The target is small ribosomal subunit protein eS24 from Nitrososphaerota: MGIKMLEKLSESRNDVIGRSELILVADVDGGTPSRGETIKAVSELLKIDTNRLALVRIKPSFGSSKTLINVRVYDTPEALLIFEPRYRLIRQGLLEPKKEKGRAAS

The starting binder is a nanobody (VHH), numbered sequentially along its chain: QVQLVESGGGLVRTGGSLRLSCAASGSESKVIMTKWYRQAPGLQREWIATIIIHRRAYYASSVEGRFTGSRENEETVYLYLNNLEPEDTAVYYCEVIFAAGLDEYWGQGTQVTVSS

Co-folded model of the target and the binder:
């Protein structure tokens, strides 16, 4: 199972917050690639560390190996941490889930 | 408001040809992918072709060599149906995917009927 090809289809820039919105297309063997596999492949294609990438969506295609990928590329890791919603940061392993407060003493 | 119109269906004899059209309008975002499906009565919807912006078209094995997809412009995609057979009889649908959000829209379909 894996991404056989990955290519940029379009790019849109937001200079106010320092990010680019990219649409890529992939050829995929087997089922839909995991988010981890996808982020790694995008990082390798763009030569950009994953701490600057936010995977917005993976859209598979029925009956076809073509899968669309929407990714955001931030100019800095700090911008990613500021502007991406917390749930996406957690899903990508860039932020830890909120810890519970200390438990009652045993 | 996005409007998506399929057209070009009709009645044709075995061995005939048709050109289907999928026209999308009303969005500021560009179309990045158009997919064609068909559904015959009592059967599941079948993917038949995908046309990707800046890329060549891709086809299901059932139609490869007979059907050809092409992009006319940013709004309109054609599907040329050649060497039609009665088993190609179906309602043909296009699905359009826009870059913004990867939002998808479906047409209402166009009927293709192939007589023997």
């Amino acid at each position: 199972m894996g991404i056989k090809m990955l290519e940029k289809l379009s790019e849109s820039r937001n200079d106010v917050i320092g990010r680019s919105e990219l649409i890529l297309v992939a050829d995929v063997d087997g089922g839909t690639p995991s988010r981890g596999e996808t982020i790694k492949a995008v990082s390798e294609l763009l030569k950009i560390d994953t701490n600057r990438l936010a995977l917005v969506r993976i859209k598979p295609s029925f009956g076809s190996s073509k899968t669309l990928i929407n990714v955001r590329v931030y100019d800095t890791p700090e911008a990613l941490l500021i502007f991406e919603p917390r749930y996406r940061l957690i899903r990508q392993g860039l932020l830890e889930p909120k810890k519970e407060k200390g438990r009652a003493a045993s | 408001q996005v409007q998506l119109v399929e057209s070009g269906g009709g009645l044709v004899r075995t061995g005939g040809s048709l050109r289907l059209s999928c026209a999308a309008s009303g969005s500021e975002s560009k179309v990045i992918m158009t997919k064609w499906y068909r559904q015959a009565p009592g059967l599941q919807r079948e993917w038949i072709a995908t046309i990707i912006i800046h890329r060549r078209a891709y086809y299901a094995s059932s139609v490869e060599g007979r059907f050809t997809g092409s992009r006319e412009n940013e709004e309109t995609v054609y599907l040329y149906l050649n060497n039609l057979e009665p088993e190609d009889t179906a309602v043909y649908y296009c699905e359009v995917i826009f870059a913004a959000g990867l939002d998808e829209y479906w047409g209402q379909g166009t009927q293709v009927t192939v007589s023997s």

All structures and binding effects here are predicted by computer, not measured in a laboratory.

## Candidate 1

Problem: Is predicted binding tighter or looser after the binder edits Ile53→Tyr, Tyr58→Asp and Ile97→Lys?

Solution: Much looser, so the starting design remains the running best. The original side chains lie against target Leu9, Lys66, and the Lys59/Leu68 pair, respectively. The variant has no reliable placement. Lys97 might repel target Lys59, but no single edit can be blamed.

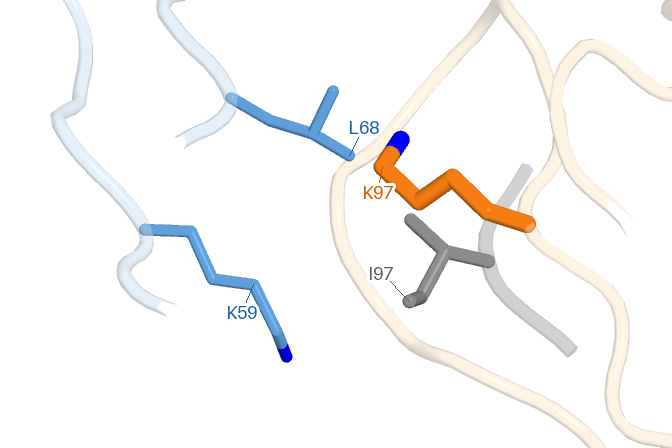
Binder Ile97→Lys beside target Lys59 and Leu68, with the old side chain gray, the new one orange and target residues blue. Throughout, dashed lines are the polar contacts of just the one model drawn; the text counts only contacts that most of the models share.

## Candidate 2

Problem: If I introduce Ala99→Pro, does predicted binding go down?

Solution: Yes, it drops sharply. Ala99, in the binder's CDR3 loop, only grazes target Ser10 and Ile23, yet the variant finds no dependable binding position. Proline restricts the backbone and may distort the loop.

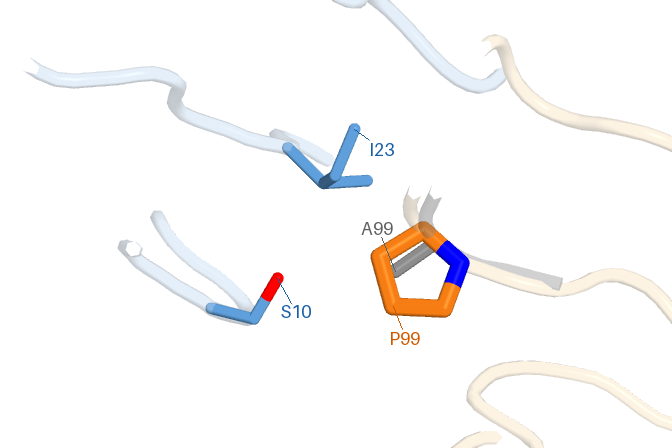
Ala99→Pro near target Ser10 and Ile23.

## Candidate 3

Problem: Does the His54→Ser variant hold the target more tightly?

Solution: Seemingly yes, by a large predicted margin, and it becomes the running best. In CDR2, His54 merely brushes target Leu9, whereas Ser54 hydrogen-bonds to target Glu7. Binder Arg56 takes over the Glu7 salt bridge from Arg55, and framework Tyr37 gains packing and a hydrogen bond to the backbone of target Phe62.

Binder Ile52 loses contact with target Lys66, and binder Leu102 loses its backbone hydrogen bond to target Arg57. The small hydroxyl side chain may allow a better overall seating.

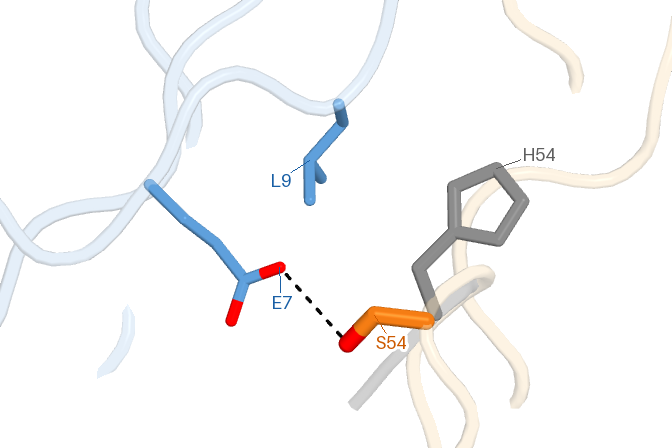
His54→Ser with target Glu7 and Leu9.

## Candidate 4

Problem: I need a binder at least as good as the running best. Does Ile52→Val with Leu102→Asp and Glu104→Lys clear that bar?

Solution: No, it is predicted to fall far short, with no trustworthy complex. Binder Ile52 normally touches target Glu7 and Leu9, Leu102 covers target Ile23, Arg57, Lys59 and Leu68, and Glu104 pairs with Lys59. Putting charge on a greasy patch and reversing a salt bridge are both plausible costs, though neither is isolated.

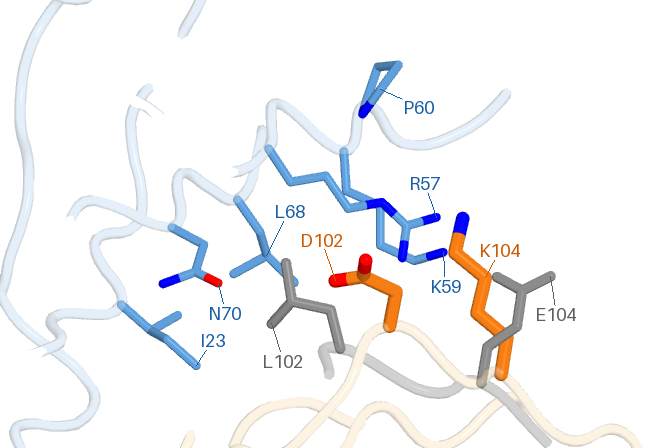
Leu102→Asp and Glu104→Lys, laid onto the earlier design's pose, near target Ile23, Arg57, Lys59 and Leu68.

## Candidate 5

Problem: Is Tyr58→Ile positive, negative or null for predicted affinity?

Solution: Strongly negative, most likely. Both CDR2 side chains rest on target Lys66, but binder Ser54 loses its hydrogen bond to target Glu7. Binder Leu102 gains a backbone hydrogen bond to target Arg57 and contact with Asn70, without making up the loss. The branched hydrocarbon may shift how CDR2 sits.

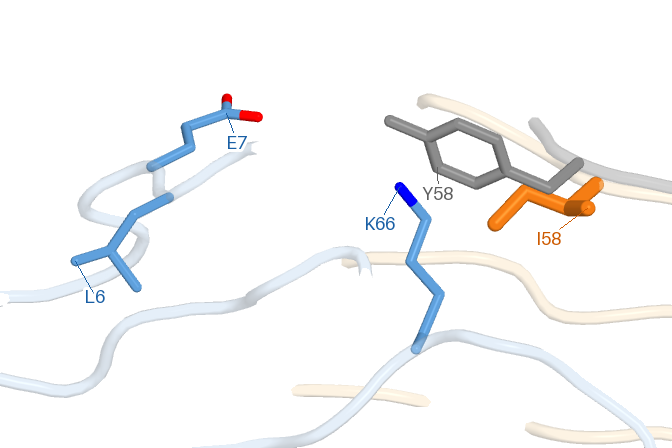
Tyr58→Ile with target Leu6, Glu7 and Lys66.

## Candidate 6

Problem: Does Glu104→Tyr strengthen binding to the target?

Solution: No, predicted binding gets much weaker. Glu104 in CDR3 lies against target Lys59 and forms a salt bridge with it, while the variant cannot be placed with confidence. Tyrosine is bulkier and uncharged, so the acid probably helps anchor this loop.

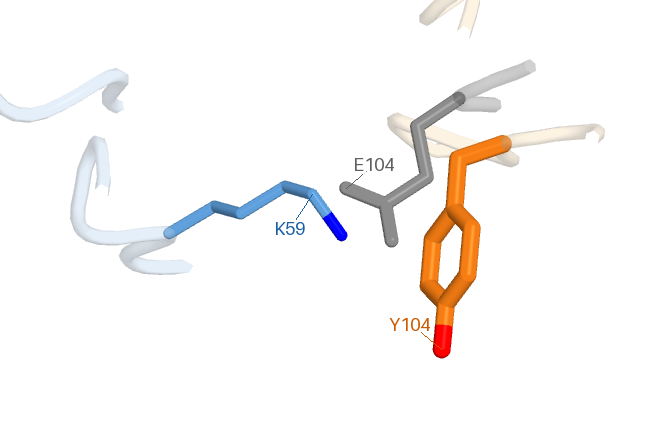
Glu104→Tyr beside target Lys59.

## Candidate 7

Problem: Tighter or looser binding after Ile52→Leu?

Solution: Tighter, by prediction, and the edit joins the running best. Both CDR2 side chains contact target Glu7 and Leu9, so the contacts do not explain the gain. Leucine branches farther from the backbone and may fit this strand better.

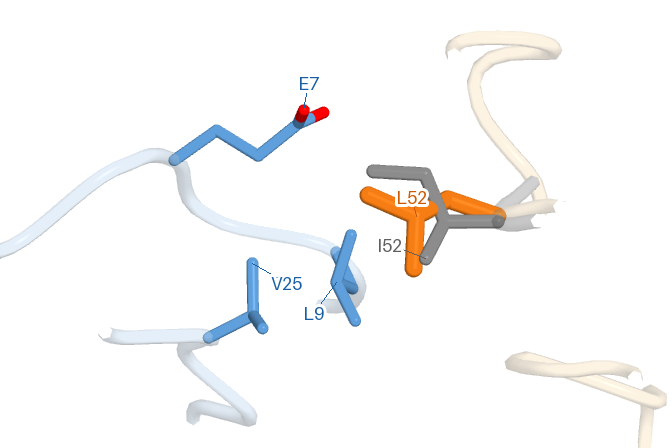
Ile52→Leu with target Glu7, Leu9 and Val25.

## Candidate 8

Problem: If I introduce Ile53→Val, Ser54→Gly and Tyr58→Leu, does predicted binding go down?

Solution: Yes, it drops steeply. Val53 and Leu58 keep their respective contacts with target Leu9 and Lys66, but Gly54 has no hydroxyl to offer target Glu7. Binder Leu52 leaves Leu9, and the Glu7 salt bridge reverts from binder Arg56 to Arg55.

Binder Leu102 makes the same gains as in candidate 5. Both variants lose the Ser54 hydrogen bond and put an aliphatic residue at 58, so either feature could be responsible.

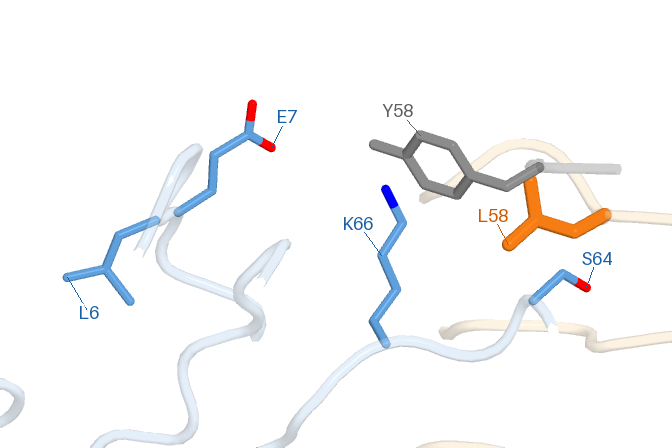
Tyr58→Leu near target Glu7, Ser64 and Lys66.

## Candidate 9

Problem: Does the Arg55→Gly variant hold the target more tightly?

Solution: Seemingly not; its predicted grip stays similar, and the edit is not kept. Neither residue makes a lasting target contact. With binder Arg56 now partnering target Glu7, this CDR2 arginine appears dispensable.

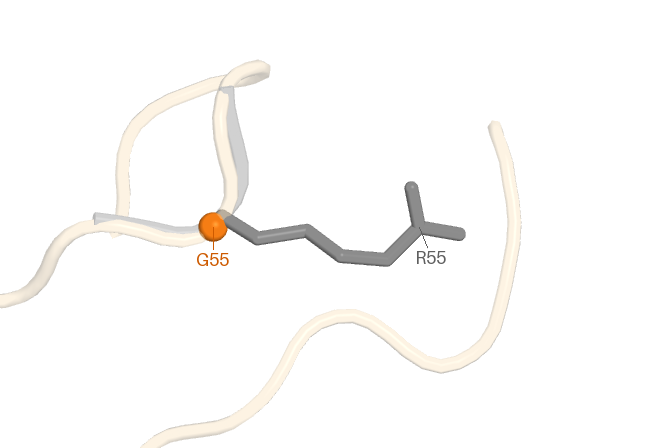
Arg55→Gly, with no target residue close enough to be drawn.

## Candidate 10

Problem: Does a variant with Tyr58→Leu, Ile97→Leu and Leu102→Ile at least equal the running best?

Solution: No, it is predicted to fall far short. Tyr58 normally meets target Lys66, while Ile97 and Leu102 share target Lys59 and Leu68, with Leu102 also reaching Ile23 and Arg57. The variant has no convincing placement. All the new residues are hydrophobic, so shape may matter, though the culprit is unresolved.

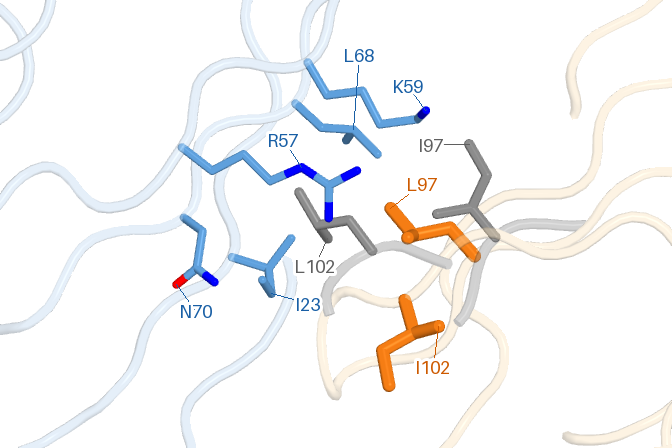
Leu102→Ile and Ile97→Leu near target Ile23, Arg57, Lys59 and Leu68.

## Candidate 11

Problem: Are Ile32→Val, Lys35→Asn and Ala57→Val together positive, negative or null for predicted affinity?

Solution: Positive, most likely, and all three enter the running best. In CDR1, Val32 keeps target Ile23 and trades Leu68 for Leu9. Asn35 preserves the hydrogen bond to target Ser61 without lysine's charge or packing.

Binder position 57, in CDR2, makes no persistent contact either way, while binder Leu102 gains target Asn70. The smaller CDR1 side chains may settle more snugly, but the credit belongs to the set.

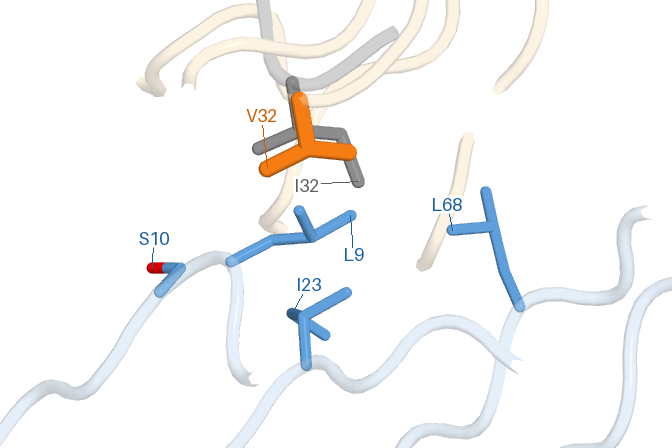
Ile32→Val among target Leu9, Ser10, Ile23 and Leu68.

## Candidate 12

Problem: Does Arg56→Lys strengthen binding to the target?

Solution: No, predicted binding stays about the same, and Arg56 is retained. Arginine forms a salt bridge with target Glu7, which lysine only skims. Either the bridge contributes little or a nearby positive charge suffices.

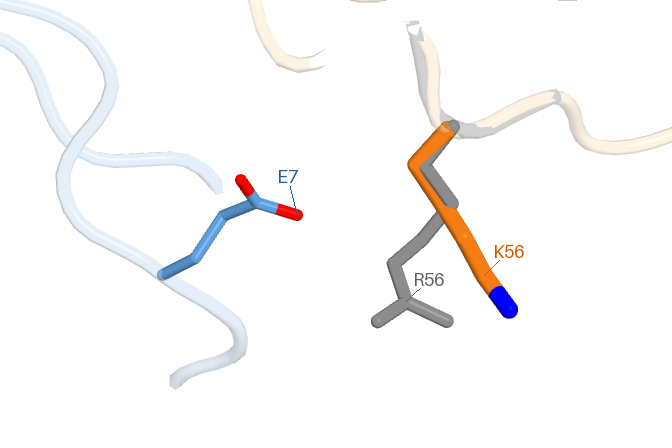
Arg56→Lys beside target Glu7.

## Candidate 13

Problem: Tighter or looser binding after Tyr58→Glu, Gly101→Lys and Leu102→Val?

Solution: Looser, as modelled. Glu58 adds a salt bridge to target Lys66 but approaches the like-charged target Asp27. Binder Arg56 reaches target Met5 and pairs with Asp27, while nearing the positive Lys66. Binder Asn35 loses its hydrogen bond to target Ser61.

Lys101 keeps glycine's backbone hydrogen bond to target Arg57. Val102 also bonds to Arg57 through its backbone, but no longer packs against it or target Ile23. That reduced coverage may contribute, although the edits cannot be separated.

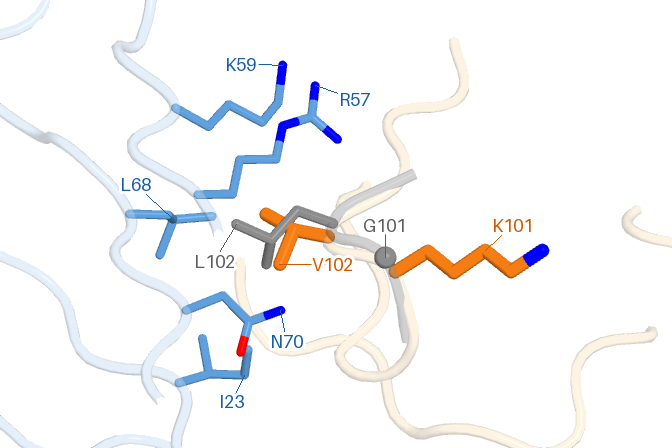
Leu102→Val and Gly101→Lys near target Ile23, Arg57, Lys59, Leu68 and Asn70.

## Candidate 14

Problem: If I introduce Tyr58→Phe, does predicted binding go down?

Solution: No, it holds steady, and the running best keeps tyrosine. Either ring leans on target Lys66, which suggests the hydroxyl adds little.

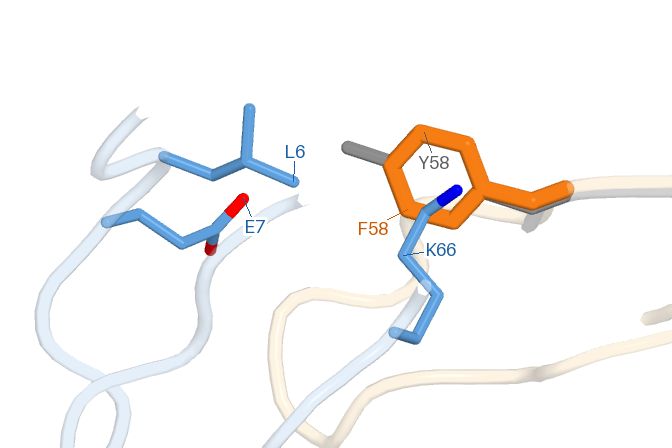
Tyr58→Phe with target Leu6, Glu7 and Lys66.

## Candidate 15

Problem: Does the Tyr58→Asp variant hold the target more tightly?

Solution: Seemingly not; its predicted grip stays similar, and the edit is set aside. Asp58 still touches target Lys66 and adds a salt bridge, but sits near target Asp27. Binder Arg56 pairs with Asp27 while approaching Lys66. Binder Val32 and Asn35 lose their respective links to target Leu9 and Ser61.

Gains and losses appear to cancel, so a ring is not essential here. This also hints that the other edits contribute to the declines in candidates 1 and 13.

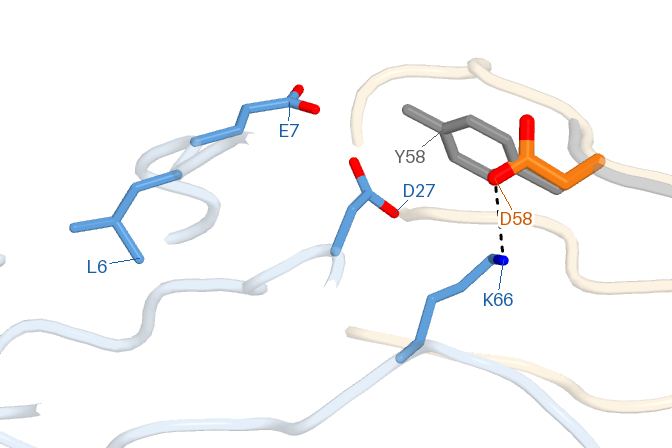
Tyr58→Asp near target Asp27 and Lys66.

## Candidate 16

Problem: Is the Ile97→Leu variant at least as good as the running best?

Solution: Yes, it is predicted to match it, without replacing it. Both CDR3 side chains contact target Lys59 and Leu68. This tolerance points toward position 58 or 102 in candidate 10, although the surrounding design has since changed.

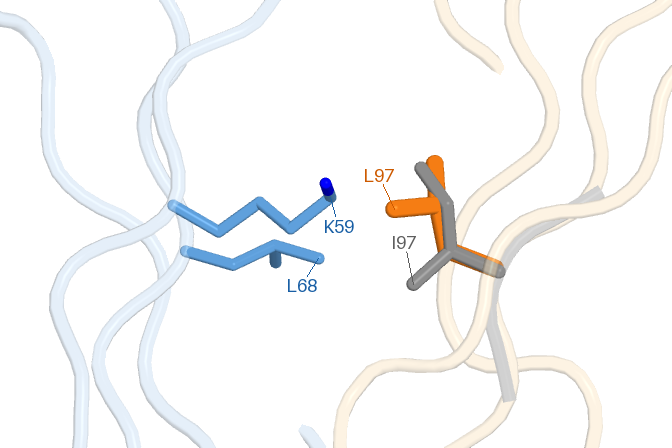
Ile97→Leu against target Lys59 and Leu68.

## Candidate 17

Problem: Is Ile97→Thr positive, negative or null for predicted affinity?

Solution: Null, most likely, so Ile97 stays. Threonine keeps the packing against target Lys59 and Leu68 and hydrogen-bonds to Lys59. Binder Glu95 gains a salt bridge to that lysine, and binder Leu102 a backbone hydrogen bond to target Arg57. The cost of stripping water from polar groups may offset these additions.

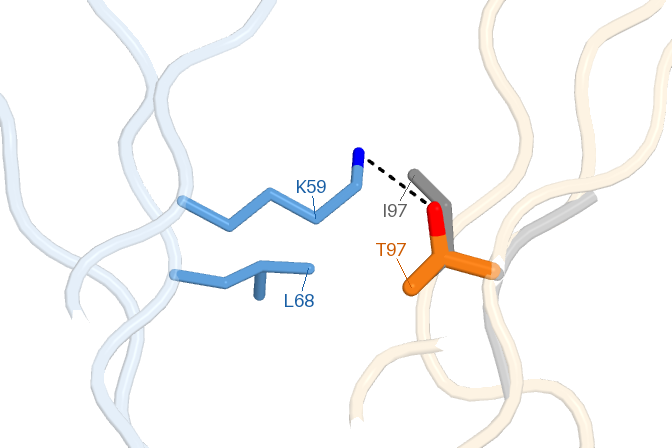
Ile97→Thr against target Lys59 and Leu68.

## Candidate 18

Problem: Does Ile97→Phe strengthen binding to the target?

Solution: No, predicted binding stays about the same, and the edit is not adopted. The ring meets target Lys59 and Leu68 as isoleucine does, and binder Thr50 gains contact with target Lys66. The site seems to accept extra bulk without rewarding it.

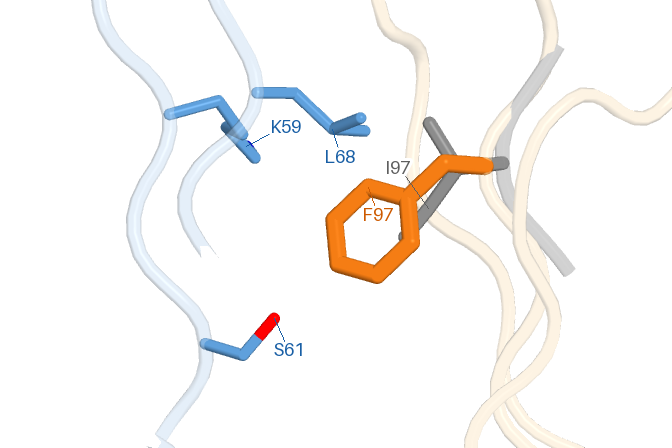
Ile97→Phe near target Lys59, Ser61 and Leu68.

## What the target wants

The best design overall is candidate 11, carrying Ile32→Val, Lys35→Asn, Ile52→Leu, His54→Ser and Ala57→Val. It is predicted to bind far better than the starting design, with a confidently modelled interface.

Its sequence is: QVQLVESGGGLVRTGGSLRLSCAASGSESKVVMTNWYRQAPGLQREWIATILISRRVYYASSVEGRFTGSRENEETVYLYLNNLEPEDTAVYYCEVIFAAGLDEYWGQGTQVTVSS

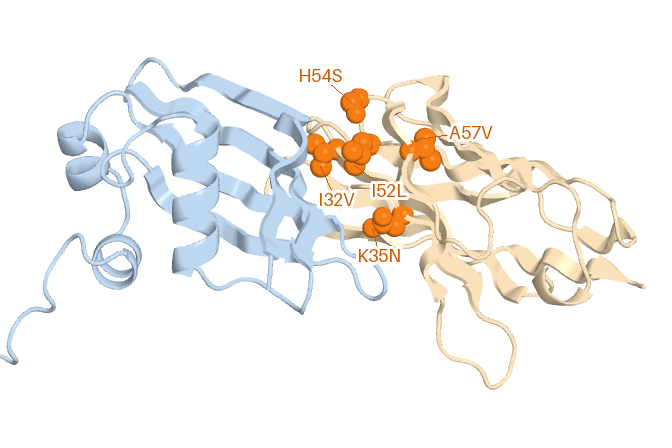
The whole final complex, with the target pale blue, the binder pale orange and side chains that differ from the start as orange spheres.

The predictions favor hydrophobic cover for the target's strands: binder Val32, Leu52 and Ile53 on Leu9, Val32 and Leu102 on Ile23, and Met33, Ile97 and Leu102 on Leu68. Binder Tyr37, Trp47 and Asn35 hold the target loop from Ser61 to Ser64, and the backbone of binder Gly101 bonds to target Arg57.

Among polar partners, they favor a small hydroxyl side chain at binder position 54 for target Glu7, supported by arginine or lysine at 56, and glutamate at 104 for target Lys59. Binder position 58, facing target Lys66, accepts an aromatic ring or aspartate. Position 97 accepts varied uncharged side chains, and 55 can do without one.

They disfavor proline at binder position 99, isoleucine at 58 and tyrosine at 104. Leucine at 58, glycine at 54, lysine at 97 or 104, and replacements for Leu102 also call for caution, though these appear only within combinations predicted to bind more weakly.